Researcher: The target is the bacterial sigma 54 modulation protein / S30EA ribosomal protein: MQIQVNTDDNISGRETLVARVQEDVEQGLARFAQQVTRIEVHLSDENAAKPGDSDKRCLMEARPSGQKPVAVTHMAATLPEAWAGAIKKLRALLDTQLGKLNEKKGAESIRDNDLR

The starting nanobody, numbered sequentially along its chain, is: QVQLQESGGGLVQPGGSLRLSCAASGFTVRDKAMGWFRQAPGKEREFVAASFALFGVANYADSVKGRFTISTDNAKNTVYLQMNSLNSGDTAVYYCAAMDGEVIEYFDPNQYAYWGQGTQVTVSS

The predicted pose of the binder on its target:
């Protein structure tokens, strides 16, 4: 499972931040590693010039093998809270969508789950 | 009150170009996933392009990749679709749409809460 992290120009400390996001996504979405080929994380500090709550945003996109990408957004007061919330939402979405697909196919598809 | 108003459609020769505009009111286009769809007579509405300008994301249908470009002018609160190298298969009514949820599926018209009236694009034979 490949994890790409993108940040906007308002976010400092990108190298350390990227490593933390990659670790958290790998841990939080580990059970989908054979079904999802790529995770893209987009972080934004929307209102760096305006003080306020919930002004950090995360868009997290999953690319399941052979399927259209799906994404979730989450807003929070801090960047770690934004990506943590996005991980939880994306995990719930993937549990529902990939769980239903596996049930409809009967036994899991060997080709879809056997990434050589 | 959310409103989307498309403009810029018309008649064009094959190989020609048009730029469609979608002026939005009632929300900030930068903060929402925005899409362009099209519908030819007797066919279902199909995905053309989508953007989420806040995150710098754009997606295109395979049939338009390399020919069409979606963009956003935040100052005018307007989304554009630049259409180049047009052919007869591009003849359709083009619709602008906006999502209003936290689950983003760019390619699915059922995920878009708001729609414009449409603008006709006709590529002459």

How does it sit?

Modeller: All structures and binding effects here are computed, not measured. The binder's CDR2 covers target strands around His42, Ser44 and Leu59. Its CDR3 pairs backbone to backbone with target Ala71 and Thr73 and reaches helix residues Lys89 and Leu93. CDR1 adds salt bridges.

Researcher: Binder Glu102 and Ile104 make that backbone pairing, and Glu102 salt-bridges target Lys89. Is Glu102→Gly + Ile104→Tyr worth keeping?

Modeller: No, predicted binding declines sharply. Tyr104 keeps its backbone bond, but Gly102 loses both the Thr73 bond and the bridge, probably unfastening the loop.

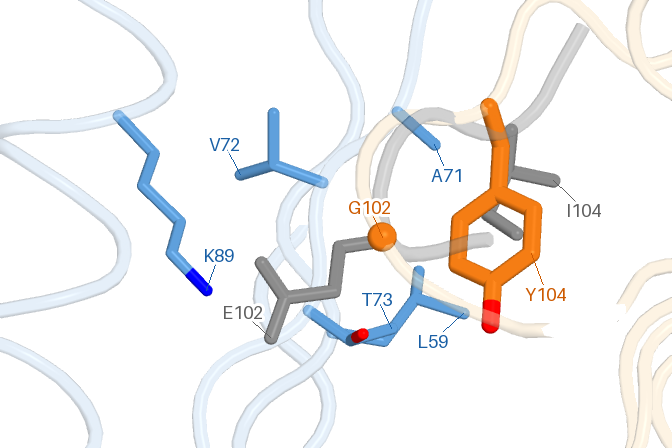
Ile104→Tyr + Glu102→Gly near Ala71, Thr73 and Lys89, with old side chains gray, new ones orange and target residues blue. Each close-up shows one of several predicted models, with close polar atoms joined by dashes; a bond that most other predictions lack is treated as absent in the text.

Researcher: Rate Phe52→Leu + Tyr106→Phe. Phe52 rests against target Leu59 and Thr73; Tyr106 grazes Leu59 and Glu61.

Modeller: Strongly negative for predicted affinity. Leu52 loses Thr73, perhaps for lack of reach, and Phe106 only brushes Glu61.

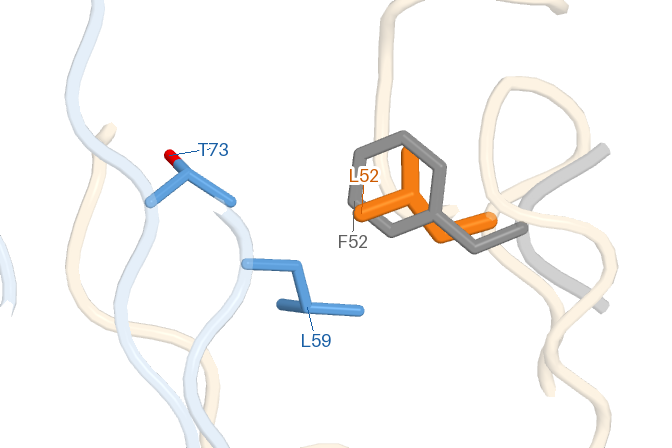
Phe52→Leu beside target Leu59 and Thr73.

Researcher: Arg30→Gln + Ile104→Met: good idea or bad? Arg30 salt-bridges target Glu46; Ile104 lies against Ala71 and Thr73.

Modeller: Bad; modelled binding drops. Met104 additionally reaches target Leu59 and Val72, but Gln30 gives up the bridge, which may outweigh that.

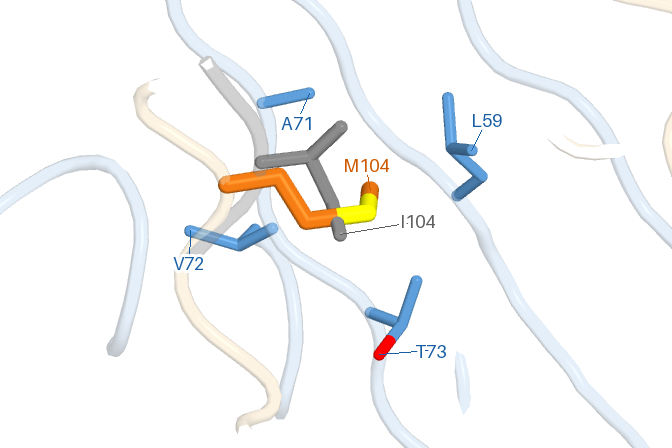
Ile104→Met among target Leu59, Ala71, Val72 and Thr73.

Researcher: Asp31 bridges target Arg57 but sits near like-charged Glu46. Phe55 covers target His42, Ser44 and Arg57 through Leu59. Is Asp31→Ala + Phe55→Tyr tighter, looser or the same?

Modeller: About the same, by prediction, so the parent sequence stays. Tyr55 keeps that patch and adds Thr73. Ala31 sheds both an attraction and a repulsion, which may cancel.

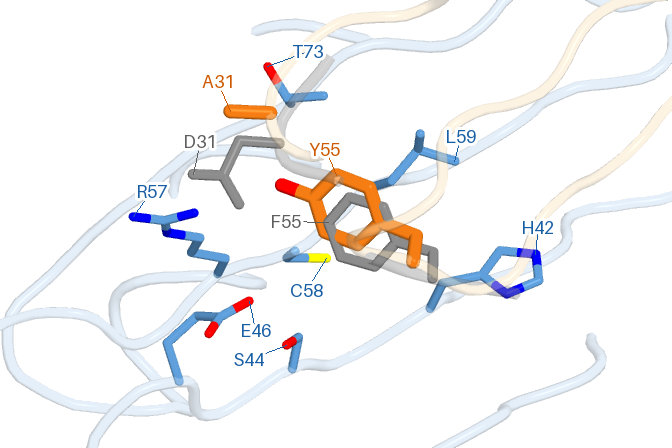
Phe55→Tyr + Asp31→Ala near target His42, Glu46, Arg57 and Leu59.

Researcher: Would Phe52→Pro + Ile104→Asp be worth adopting? The old side chains together cover target Leu59, Ala71 and Thr73.

Modeller: No, computed binding falls steeply, and the binder cannot be placed reliably. Proline may distort CDR2, while aspartate brings charge to a largely nonpolar surface.

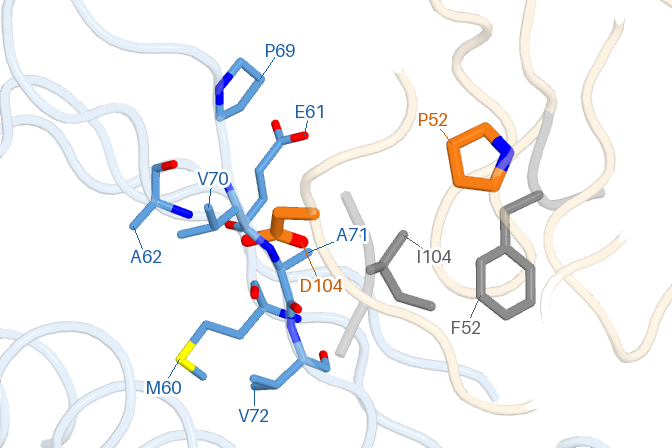
Ile104→Asp + Phe52→Pro laid onto the parent sequence's pose, near target Glu61, Val70 and Ala71.

Researcher: How does Phe52→Leu + Ile104→Met rate, at those same contacts?

Modeller: Very negative, the predictions say. Leu52 again misses Thr73, and Met104 retains only its backbone bond to Ala71. Thinner packing is a plausible cause.

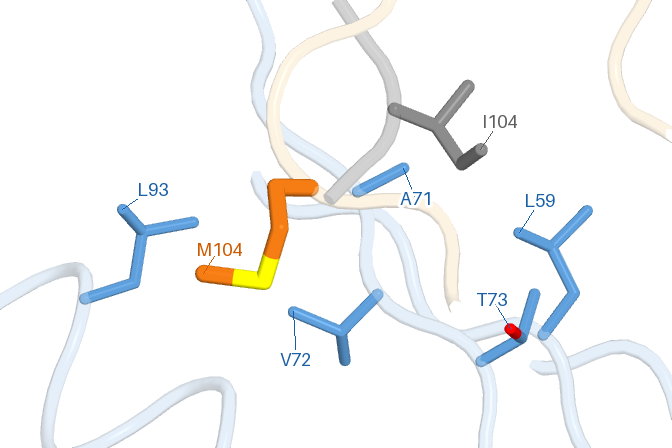
Ile104→Met near target Leu59, Ala71 and Thr73.

Researcher: Is Glu102→Asp + Tyr106→Trp a good idea? Glu102 holds target Thr73 and Lys89; Tyr106 skims Leu59 and Glu61.

Modeller: Yes, predicted affinity rises, and this becomes the parent sequence. The shorter Asp102 keeps both interactions and nestles against Lys89. Trp106 meets Leu59 and hydrogen-bonds to Glu61, as a broad ring with an NH can. Either substitution could be responsible.

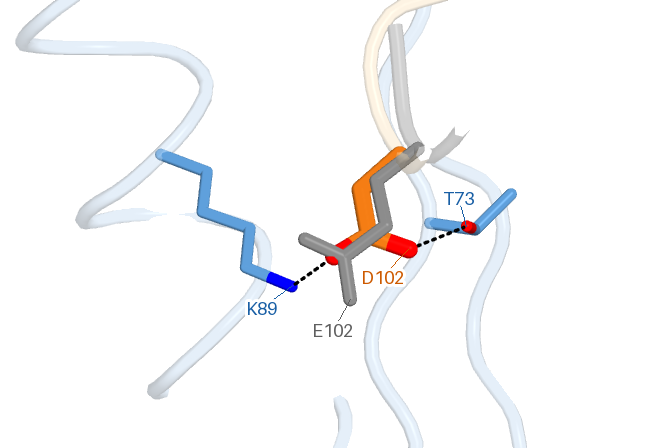
Glu102→Asp beside target Thr73 and Lys89.

Researcher: Your verdict on Asp100→Gly + Asp102→Glu? Asp100 has no lasting target contact; Asp102 engages Thr73 and Lys89.

Modeller: Looser, as modelled. Glu102 keeps the backbone bond and bridge but loses the close fit against Lys89. Gly100, also without a partner, might make the loop floppier.

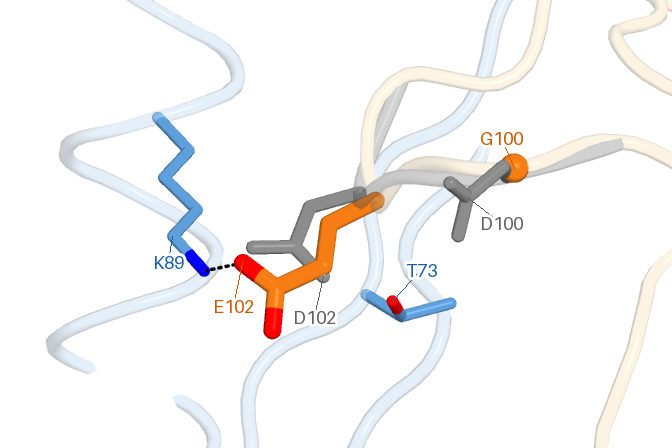
Asp102→Glu + Asp100→Gly with target Thr73 and Lys89.

Researcher: Is Asp102→Ile + Ile104→Met one to keep? These positions pair with target Thr73 and Ala71, with Asp102 also bridging Lys89.

Modeller: No, expected binding is far weaker, with no dependable placement. Removing the acid facing Lys89 is a possible reason.

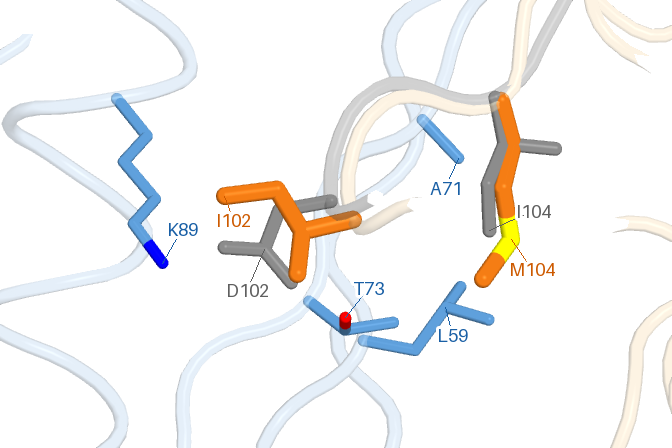
Ile104→Met + Asp102→Ile with target Ala71, Thr73 and Lys89.

Researcher: Rate Phe52→Tyr + Leu54→Val + Ile104→Ser. Phe52 contacts target Leu59 and Thr73, Leu54 meets Ser44 and Arg57, and Ile104 holds Ala71.

Modeller: Strongly negative in prediction. Tyr52 keeps its partners and Val54 trades Ser44 for Glu46, but Ser104 hardly engages. Both CDR3 backbone bonds disappear, probably the main cost.

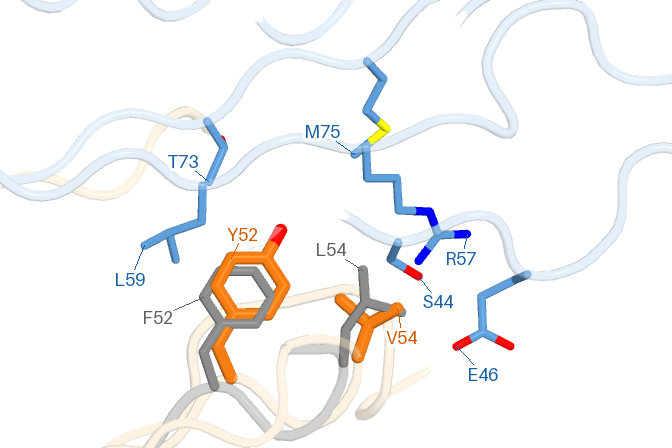
Leu54→Val + Phe52→Tyr near target Glu46, Arg57, Leu59 and Thr73.

Researcher: Phe55→Thr + Phe107→Asp: good or bad? Phe55 spans the target patch around His42 and Leu59; Phe107 leans on Lys68 and Pro69.

Modeller: Bad; predicted binding drops heavily, and no trustworthy arrangement emerges. Losing both rings presumably removes too much packing surface.

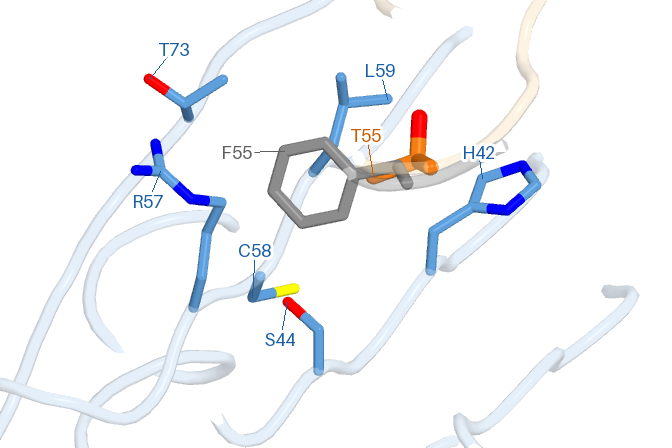
Phe55→Thr with target His42, Ser44, Arg57 and Leu59.

Researcher: Tighter or looser with Asp31→Phe + Phe52→Pro + Leu54→Arg? Asp31 and Leu54 both contact target Arg57; Phe52 covers Leu59 and Thr73.

Modeller: Far looser, by prediction, with the pose too uncertain to read. Proline could bend the loop, and the new arginine could repel target Arg57.

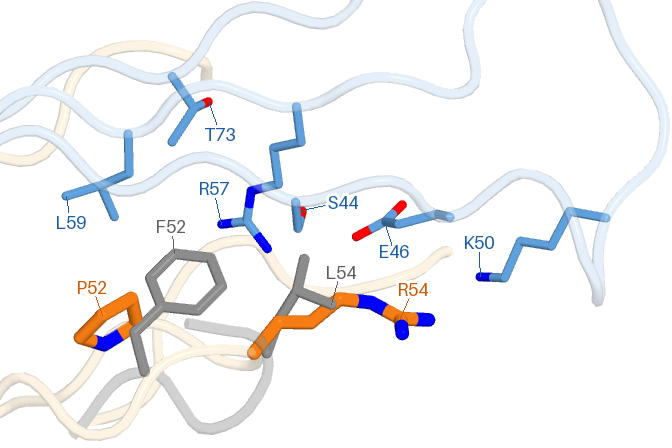
Leu54→Arg + Phe52→Pro with target Glu46, Arg57 and Leu59.

Researcher: Leu54 touches target Ser44 and Arg57, Phe55 covers the adjoining patch, and Glu105 meets Val70 and hydrogen-bonds to Gln97. Would you keep Leu54→Gln + Phe55→Trp + Glu105→Trp?

Modeller: No, computed binding declines. Gln54 hydrogen-bonds to target Glu46 and Arg57, Trp55 adds Leu43, and Trp105 adds Leu93. Binder Trp106 loses Leu59, but the contacts don't clearly explain the result.

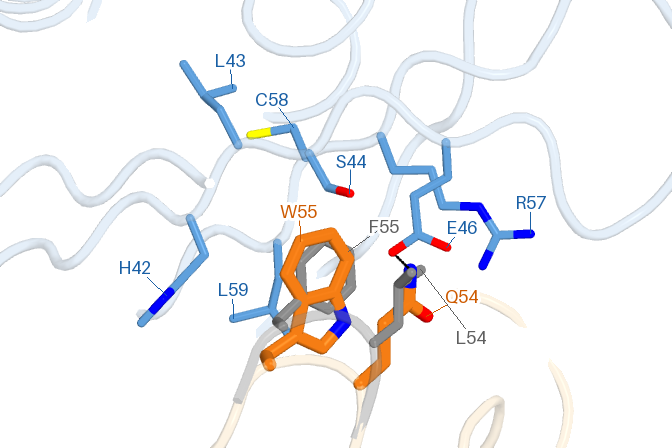
Phe55→Trp + Leu54→Gln near target His42, Leu43, Glu46 and Arg57.

Researcher: Positive, negative or null for Arg30→Tyr + Phe55→His? Arg30 bridges target Glu46; Phe55's partners include His42 and Ser44.

Modeller: Negative for predicted affinity. Tyr30 merely skims Glu46. His55 hydrogen-bonds to target Thr73 but leaves His42 and Ser44, and the new bond apparently cannot cover these losses.

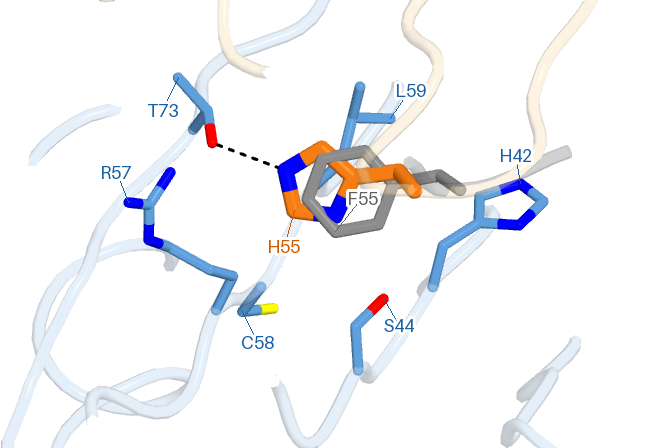
Phe55→His near target His42, Ser44 and Thr73.

Researcher: Is Leu54→Asn + Gly56→Arg + Glu105→Tyr a good idea? Leu54 meets target Ser44 and Arg57, Gly56 has no regular partner, and Glu105 contacts Val70 and Gln97.

Modeller: Yes, modelled affinity rises, and all three join the parent sequence. Asn54 hydrogen-bonds to Glu46 while staying against Arg57. Tyr105 keeps Val70 and both bonds to and rests against Gln97. Arg56 stays free. The polar bond or the ring's packing may help, but neither is isolated.

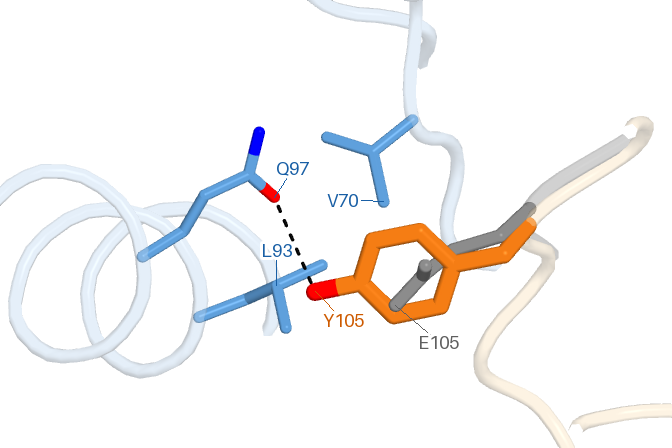
Glu105→Tyr beside target Val70, Leu93 and Gln97.

Researcher: Your verdict on Asn54→Gln + Met99→Asn? Asn54 engages target Glu46 and Arg57; Met99 makes no persistent contact.

Modeller: Tighter, as predicted, so this becomes the parent sequence. Gln54 hydrogen-bonds to target Ser44, Glu46 and Arg57, suggesting its extra length suits this polar patch. Binder Asp31 swaps its Arg57 bridge for a backbone hydrogen bond, and Trp106 gains target Ala71. Asn99 has no partner but could act indirectly. Gln54 also appears in the weaker design with Trp55 and Trp105, so context seems to matter.

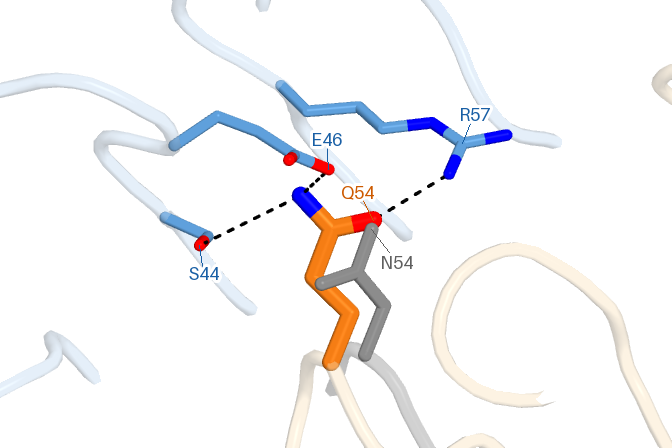
Asn54→Gln beside target Ser44, Glu46 and Arg57.

Researcher: Is Val57→Ile + Tyr105→Asp worth adopting? Binder Val57 touches target His42, and Tyr105 lies on Val70.

Modeller: No, expected binding declines. Ile57 adds target Leu59, but Asp105 leaves Val70 and only grazes Pro69, perhaps being too short and polar. Binder Phe52 and Trp106 also lose some packing.

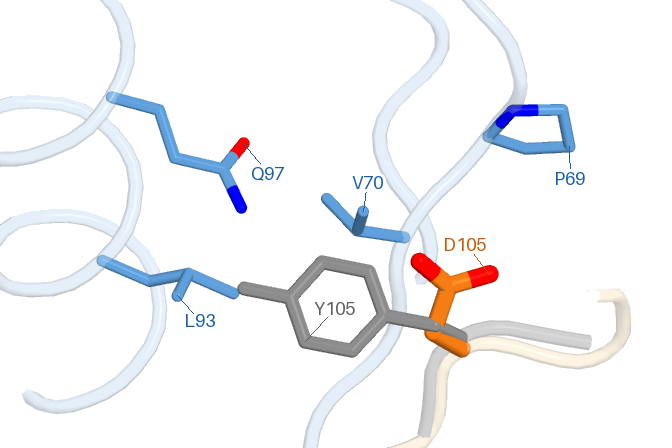
Tyr105→Asp near target Pro69, Val70 and Gln97.

Researcher: Which design is best overall?

Modeller: The one carrying Leu54→Gln + Gly56→Arg + Met99→Asn + Glu102→Asp + Glu105→Tyr + Tyr106→Trp. It is predicted to bind far better than the start, with a confidently modelled interface: QVQLQESGGGLVQPGGSLRLSCAASGFTVRDKAMGWFRQAPGKEREFVAASFAQFRVANYADSVKGRFTISTDNAKNTVYLQMNSLNSGDTAVYYCAANDGDVIYWFDPNQYAYWGQGTQVTVSS

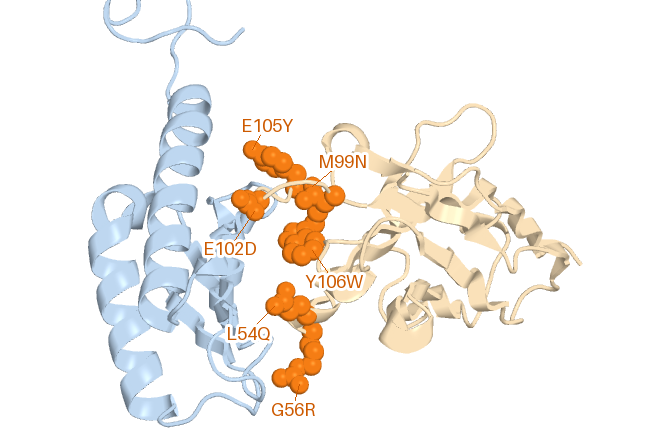
The final complex, with the target pale blue, the binder pale orange and side chains that differ from the start as orange spheres.

Researcher: What does this target want from a binder?

Modeller: The predictions favor a CDR3 paired with the backbone of target Ala71 and Thr73, using Ile104 and an acid at 102, probably aspartate, facing Lys89. Around it they favor binder rings: Tyr105 on Val70, Trp106 by Leu59 and Glu61, and Phe107 against Lys68 and Pro69.

In CDR2, they favor Phe52 and a phenylalanine-like ring at 55 over the target's Leu59 patch, plus an amide at 54 facing Ser44, Glu46 and Arg57. Binder Arg30 supplies a bridge to Glu46.

They disfavor designs that break the backbone pairing, remove the charge at 30 or 102, shrink the rings at 52 or 55, or put aspartate on the nonpolar contacts. Because the substitutions come in groups, each single-position preference remains an inference.